# A nanobody against a DUF1127 protein from Tropicimonas

The surface this nanobody covers is mostly helical, with nonpolar side chains lying among charged ones and short loop segments alongside. It belongs to a DUF1127 domain-containing protein from Tropicimonas, and the sequence shown may be one domain of that protein.

Target: MAYVNTAAQVRPNGLSRWINARIAEYREAARRREVYRRTLGELQSMSERELNDLGISSASLRDLARQAAEMA

Starting nanobody: QVQLVESGGGLVQAGGSLRLSCAVSGRTFSIYARGWFRQAPGKEREFVATILWINGNTLYADSVKGRFTISRDTAKNMVFLQMNSLKIEDTALYYCAVSRSLRSLLNTGPEEYNYWGQGTQVTVSS

A model of the two together, with the target as the first chain:
Amino acid sequence: MAYVNTAAQVRPNGLSRWINARIAEYREAARRREVYRRTLGELQSMSERELNDLGISSASLRDLARQAAEMA
Amino acid sequence: QVQLVESGGGLVQAGGSLRLSCAVSGRTFSIYARGWFRQAPGKEREFVATILWINGNTLYADSVKGRFTISRDTAKNMVFLQMNSLKIEDTALYYCAVSRSLRSLLNTGPEEYNYWGQGTQVTVSS
Repeated sequence: MAYVNTAAQVRPNGLSRWINARIAEYREAARRREVYRRTLGELQSMSERELNDLGISSASLRDLARQAAEMA
Repeated sequence: QVQLVESGGGLVQAGGSLRLSCAVSGRTFSIYARGWFRQAPGKEREFVATILWINGNTLYADSVKGRFTISRDTAKNMVFLQMNSLKIEDTALYYCAVSRSLRSLLNTGPEEYNYWGQGTQVTVSS
């Protein structure tokens, strides 16, 4: 009752894999958010002429940043 | 850390075609531009073509416009250069390069590119 040997046997393998999977998911989500923010920030810092030279509509900046994050 | 591996170079007769490939691996997030440069013996490294990764927009050096086509495979993190109607002047070491700056399409100098491959030789004979 105060301890479970079966849980300890599962803990080295199963719990570690579960924890590592959660950490990986968190890191992946954080990476996507960082790409979104950086991409949007760069796009918003550009003049209309610079955006036109890159073939980017000023109305599409958030959508492009979202696409960049998904590609990350 | 980003690693670039070029392939597809070789010897080809004038008027022929080659397709270069570049596999990009490592920490590729926030790489906004991928492109090709070339360097002939005794000359400075010269811009060839670049593609903006998020929308696929392309830019070409005047000397290759209409003959070379840059393309991408976003799922495989690959960029390609299809070279048609090759001329002796196209003989050079071709480098794949990538940039973490969206502004790299505004300034095509090699200093705008952060990571470089080792290059693949293209030799065009008469």

Numbering runs sequentially along each chain, not by an antibody scheme. All structures and binding outcomes here are computer predictions, not measurements.

At the start, the binder's CDR1 rests F29 on target R31 and V35, and hydrogen-bonds Y32 to target T39. CDR2 sets I54 against target L64 and A68, while its N55 and N57 hydrogen-bond to the backbone of target L54. CDR3 lays L102, R103, L105 and L106 across target E42, L43, M46, E50 and L54. Each mutant carries substitutions in the binder and is compared with the template, the best design up to that point.

## S30L

The S30L mutant is predicted to engage the target more strongly than the starting nanobody. In CDR1, serine only grazes target V35 and R38, whereas leucine packs against both. A valine and the aliphatic stem of an arginine offer a nonpolar surface, and covering it probably outweighs the loss of backbone hydrogen bonds from binder R100 and L102 to target R38 and E42. This mutant becomes the template.

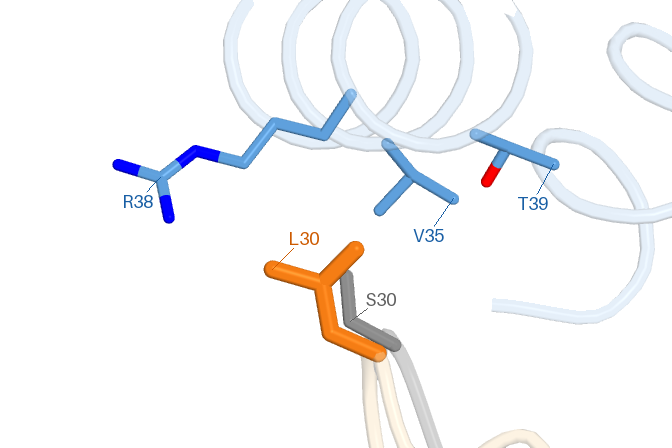
S30L beside target V35, R38 and T39, with the old side chain in gray, the new one in orange and target residues in blue. Throughout, dashed lines are the polar contacts of just the one model drawn; a bond that most other predictions lack is treated as absent in the text.

## I54G

Calculations indicate that I54G strongly disfavors complex formation. The CDR2 isoleucine lies on target L64 and A68, and with glycine the binder has no reliably modelled placement. Removing the side chain probably uncovers this hydrophobic patch and may also loosen the loop. I54 stays.

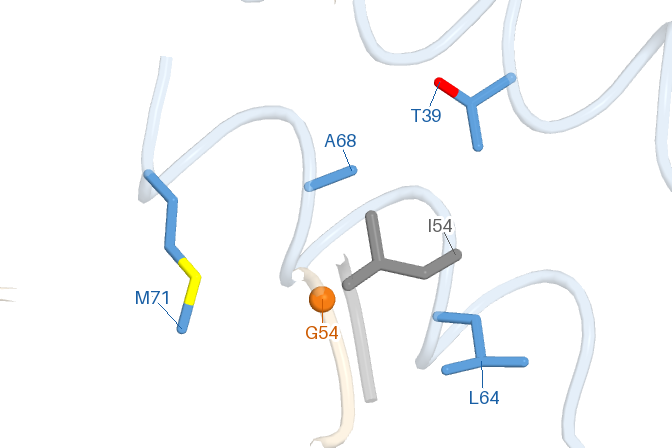
I54G with target T39, L64, A68 and M71.

## L102S + R103K

L102S + R103K is one to drop, with far weaker predicted binding. In the template's CDR3, L102 sits against target E42, L43 and M46, while R103 leans on M46 and forms a salt bridge with E50. The mutant yields no dependable complex to inspect. Serine gives up nonpolar bulk, and lysine keeps the charge without arginine's broad guanidinium group, so either could be responsible.

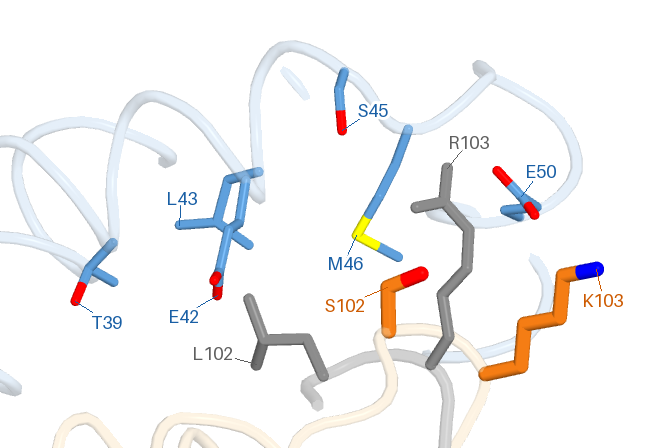
L102S + R103K with target T39, E42, L43, S45, M46 and E50.

## N57R + L102F

When N57R + L102F is introduced into the template, predicted binding improves. In CDR2, the asparagine's hydrogen bond to the backbone of target L54 gives way to one from arginine to the backbone of target D53, and the longer side chain also lies against L54. In CDR3, phenylalanine keeps leucine's contacts with target E42, L43 and M46 and extends to T39 and L54.

Binder W53 loses its packing on target M71, but fuller coverage around target L54 plausibly compensates. Neither substitution can be credited separately, and both enter the template.

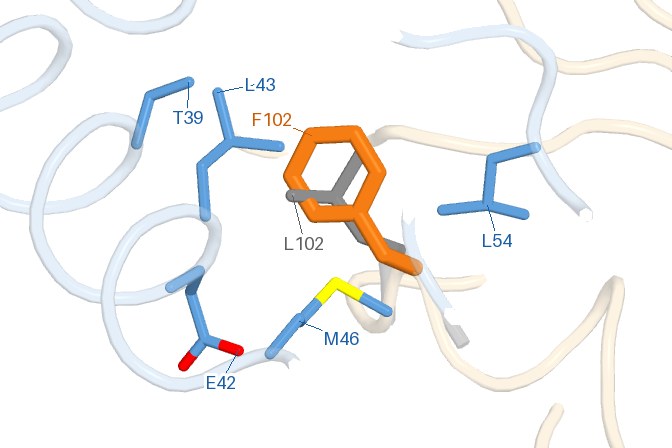
L102F among target T39, E42, L43, M46 and L54.

## L105S

The L105S mutant is expected to bind less well. The CDR3 leucine packs against target L54, which serine hardly reaches. Binder L52 moves onto that residue, and binder S101 and the F102 backbone gain hydrogen bonds to target E42. These apparently do not make up for the lost leucine, perhaps because exposed polar groups are already well satisfied by water. L105 is retained.

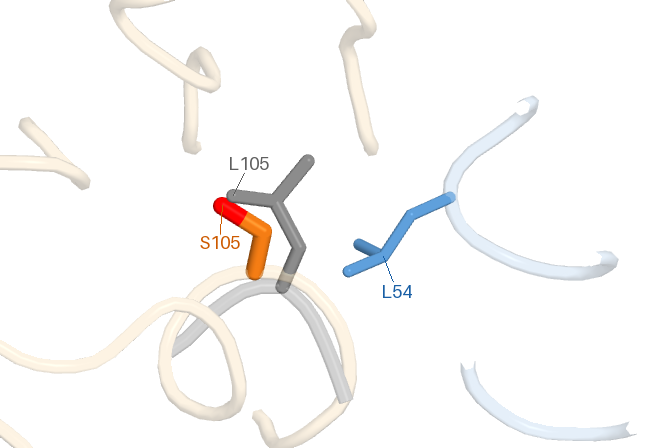
L105S next to target L54.

## L52S

The L52S mutant engages the target less strongly than the template in the model. This CDR2 leucine only brushes target L54 and I56, and serine makes no lasting contact. So light a touch explains little, and the leucine may also support the shape of its loop. The template is unchanged.

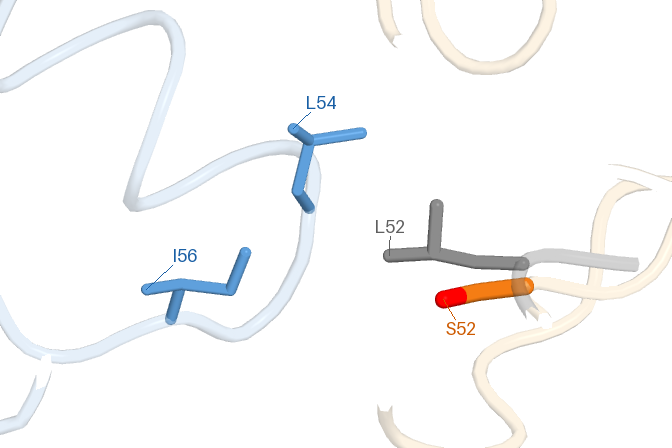
L52S near target L54 and I56.

## I54F + L106Y

According to the calculations, I54F + L106Y heavily disfavors the complex. In CDR2, phenylalanine still meets target L64 and A68 but loses the contact with Q67 that isoleucine makes in the current template. In CDR3, tyrosine keeps leucine's contacts with target E50 and L54, reaches M46 and hydrogen-bonds to E50.

These contacts do not account for so large a decline. One or both rings may fit poorly where a branched aliphatic side chain sat, and neither is adopted.

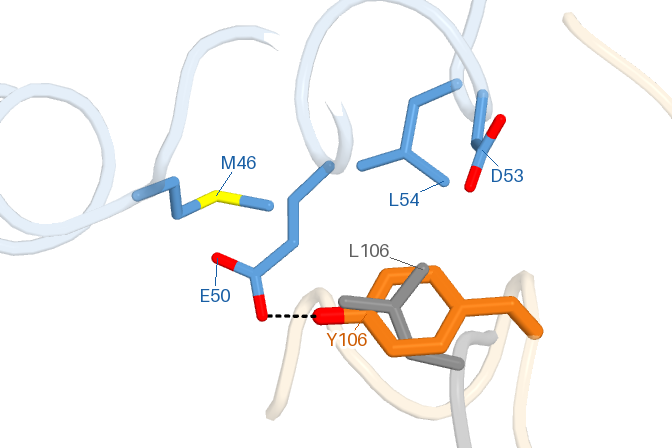
L106Y with target M46, E50, D53 and L54.

## L52F

L52F is set aside, since its predicted binding is weaker. Phenylalanine packs on target I56, which leucine only skims, and binder R57 gains a hydrogen bond to the backbone of target L54. However, binder F102 loses its contact with target L54, so the ring may disturb neighboring packing. Serine also fares worse here, suggesting that leucine's intermediate size suits the position.

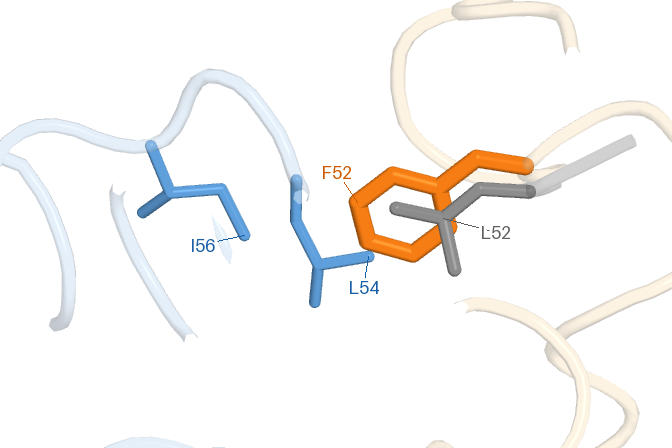
L52F beside target L54 and I56.

## R34D + R100E

With R34D + R100E in the template, predicted binding is greatly weakened. Neither position, in CDR1 and CDR3 respectively, holds a stable target contact before or after. Elsewhere, binder F29 shifts from target R31 to M71, and binder R103 gains a hydrogen bond to the backbone of target S45.

Direct contacts leave the result unexplained. Two charge reversals could alter the loops' conformation or repel the target's acidic residues from a distance. Both arginines remain.

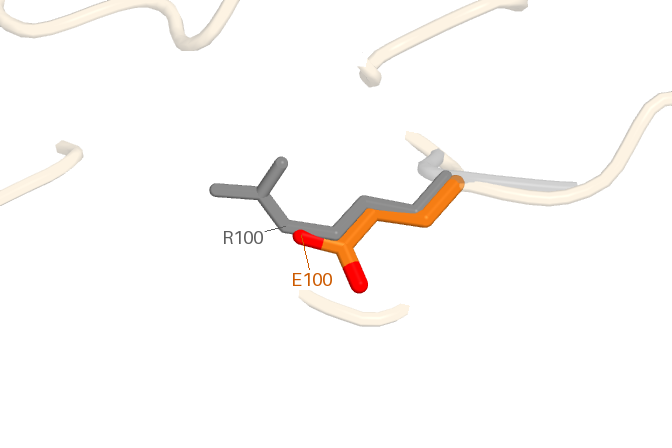
R100E, with no target residue close enough to be drawn.

## L30S

The L30S mutant is predicted to bind more weakly. Restoring the original serine reduces the CDR1 packing on target V35 and R38 to a glancing touch. The advantage of leucine thus persists after the changes in CDR2 and CDR3, and the template keeps it.

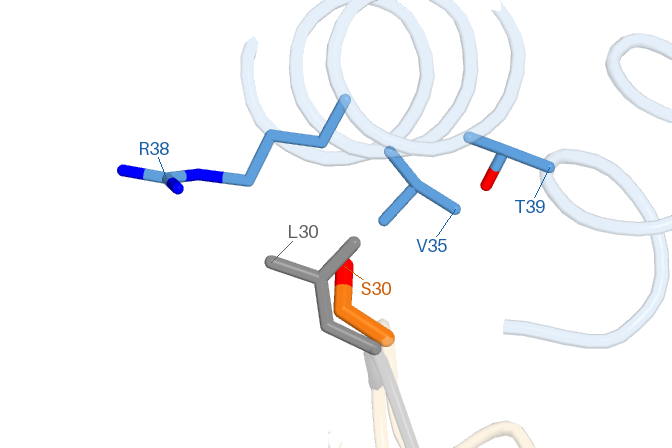
L30S with target V35, R38 and T39.

## L52S + W53Y

The L52S + W53Y mutant is computed to engage the target far less strongly than the template. Both CDR2 residues start with marginal contacts, L52 with target L54 and I56, and W53 with target M71. The mutant cannot be placed on the target with confidence. L52S alone costs less, which suggests that replacing the tryptophan adds to the harm, at least in this pairing. Neither substitution is carried forward.

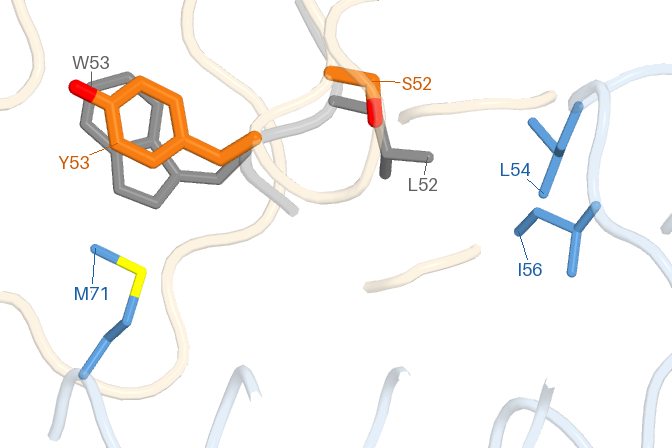
L52S + W53Y with target L54, I56 and M71.

## L106R

Calculations show L106R working strongly against complex formation. The CDR3 leucine lies across target E50 and L54. Arginine forms a salt bridge with E50 but leaves L54, and binder R103 loses its own bridge to E50. The mutant seems merely to exchange one ion pair for another while surrendering hydrophobic contact, so L106 stays.

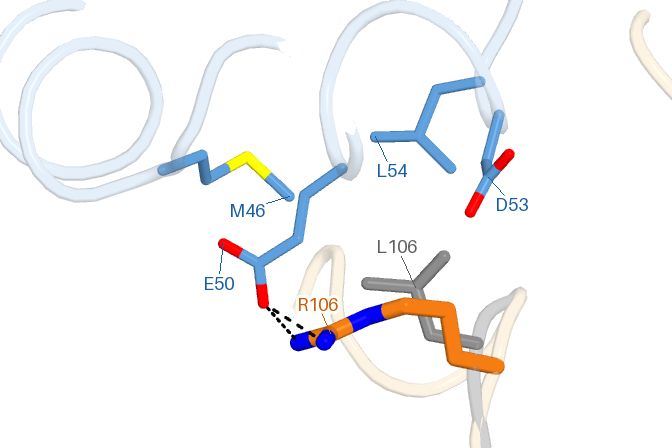
L106R with target M46, E50, D53 and L54.

## L30M + F102L

L30M + F102L is another to discard, with poorer binding predicted. In CDR1, methionine keeps the contacts with target V35 and R38 and adds E34. In CDR3, leucine holds target E42, L43 and M46 but no longer reaches T39 or L54. The smaller footprint at 102 is a plausible cause, although the more flexible methionine may share in it.

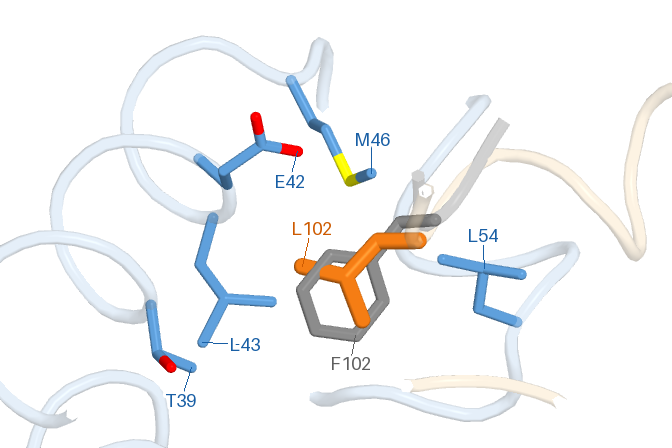
F102L among target T39, E42, L43, M46 and L54.

## F29D + S104A

Introducing F29D + S104A improves predicted binding. In CDR1, phenylalanine lies on target R31 and V35, whereas aspartate touches V35 and A72. CDR3 position 104 has no persistent target contact as either serine or alanine.

The contacts offer no clear reason for the gain. A negative charge may suit this arginine-rich stretch of the target, though no salt bridge appears, or alanine may steady CDR3. The pair joins the template together.

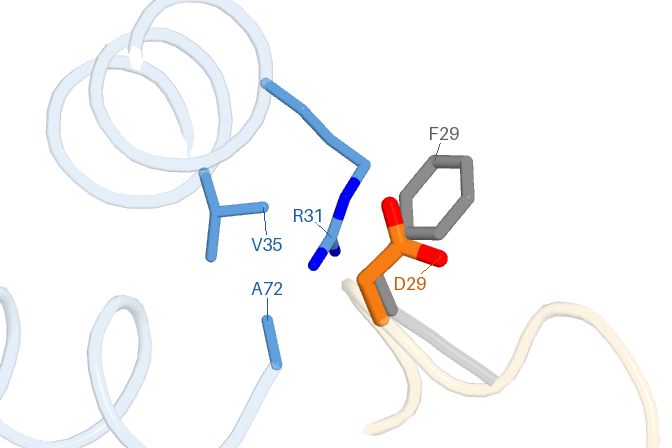
F29D near target R31, V35 and A72.

## L30A

The L30A mutant is expected to bind worse. Alanine still meets target R38 but loses leucine's contact with V35, and binder R100 now lies close to the like-charged R38. Together with the serine result, this suggests that the CDR1 position needs enough length to span both target residues. L30 is kept.

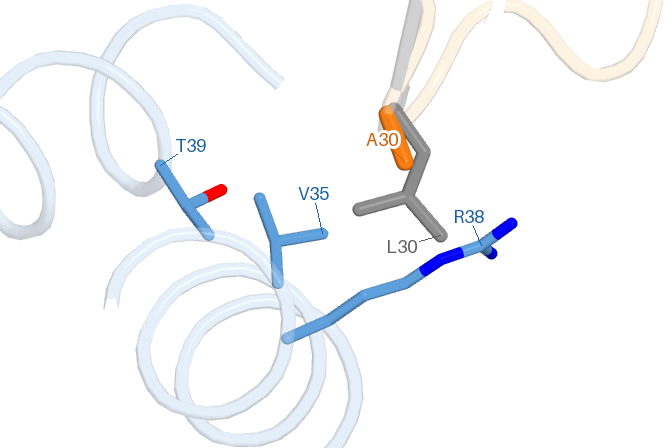
L30A with target V35, R38 and T39.

## W53L

The W53L mutant is predicted to engage the target less strongly than the template. Tryptophan and leucine both make only faint contact with target M71, but with leucine the binder's framework residue T74 no longer packs on that methionine. The large CDR2 ring may therefore help by positioning its surroundings. W53 remains.

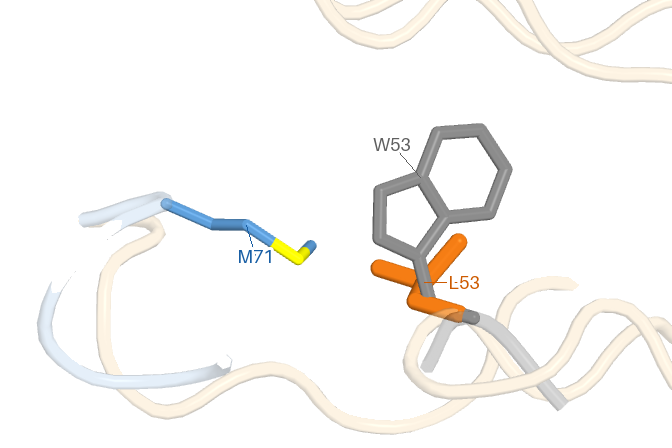
W53L near target M71.

## The resulting design

The best design overall carries F29D + S30L + N57R + L102F + S104A. It is predicted to bind far better than the starting nanobody, and its modelled interface is moderately confident.

Final nanobody: QVQLVESGGGLVQAGGSLRLSCAVSGRTDLIYARGWFRQAPGKEREFVATILWINGRTLYADSVKGRFTISRDTAKNMVFLQMNSLKIEDTALYYCAVSRSFRALLNTGPEEYNYWGQGTQVTVSS

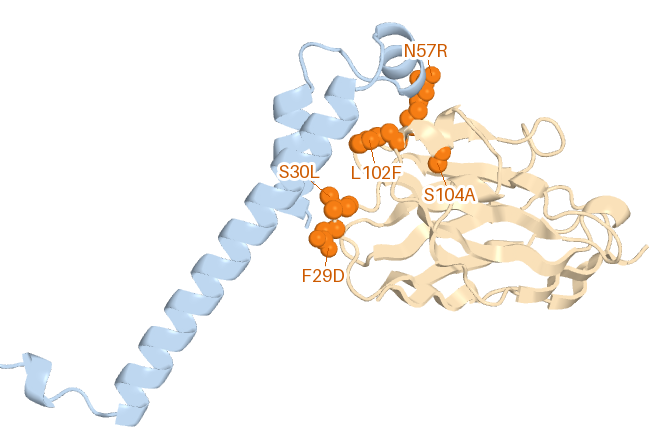
The whole final complex, with the target in pale blue, the binder in pale orange and side chains that differ from the start as orange spheres.

## What this target wants from a binder

The predictions favor well-fitted hydrophobic side chains from each CDR. Leucine at binder position 30 spans target V35 and R38, and isoleucine at 54 covers target L64, Q67 and A68. Phenylalanine at 102, favored in company with R57, stretches from target T39 across E42, L43 and M46 to L54. Leucines are preferred at binder positions 105 and 106, near that same target leucine.

Polar contacts border this packing. Binder Y32 hydrogen-bonds to target T39, binder N55 and R57 to the backbones of target L54 and D53, and binder R103 pairs with target E50. Binder D29 and A104 are favored as a pair. L52 and W53 in the binder are worth preserving despite their slight direct contact.

The predictions argue against shrinking binder positions 30, 52, 53, 54 or 105, and against placing an arginine at 106 to compete for target E50. They also disfavor phenylalanine at 52, aromatic rings at 54 and 106 together, and the joint charge reversal of binder R34 and R100. On this surface, a new hydrogen bond or salt bridge appears to be a poor trade for established hydrophobic packing.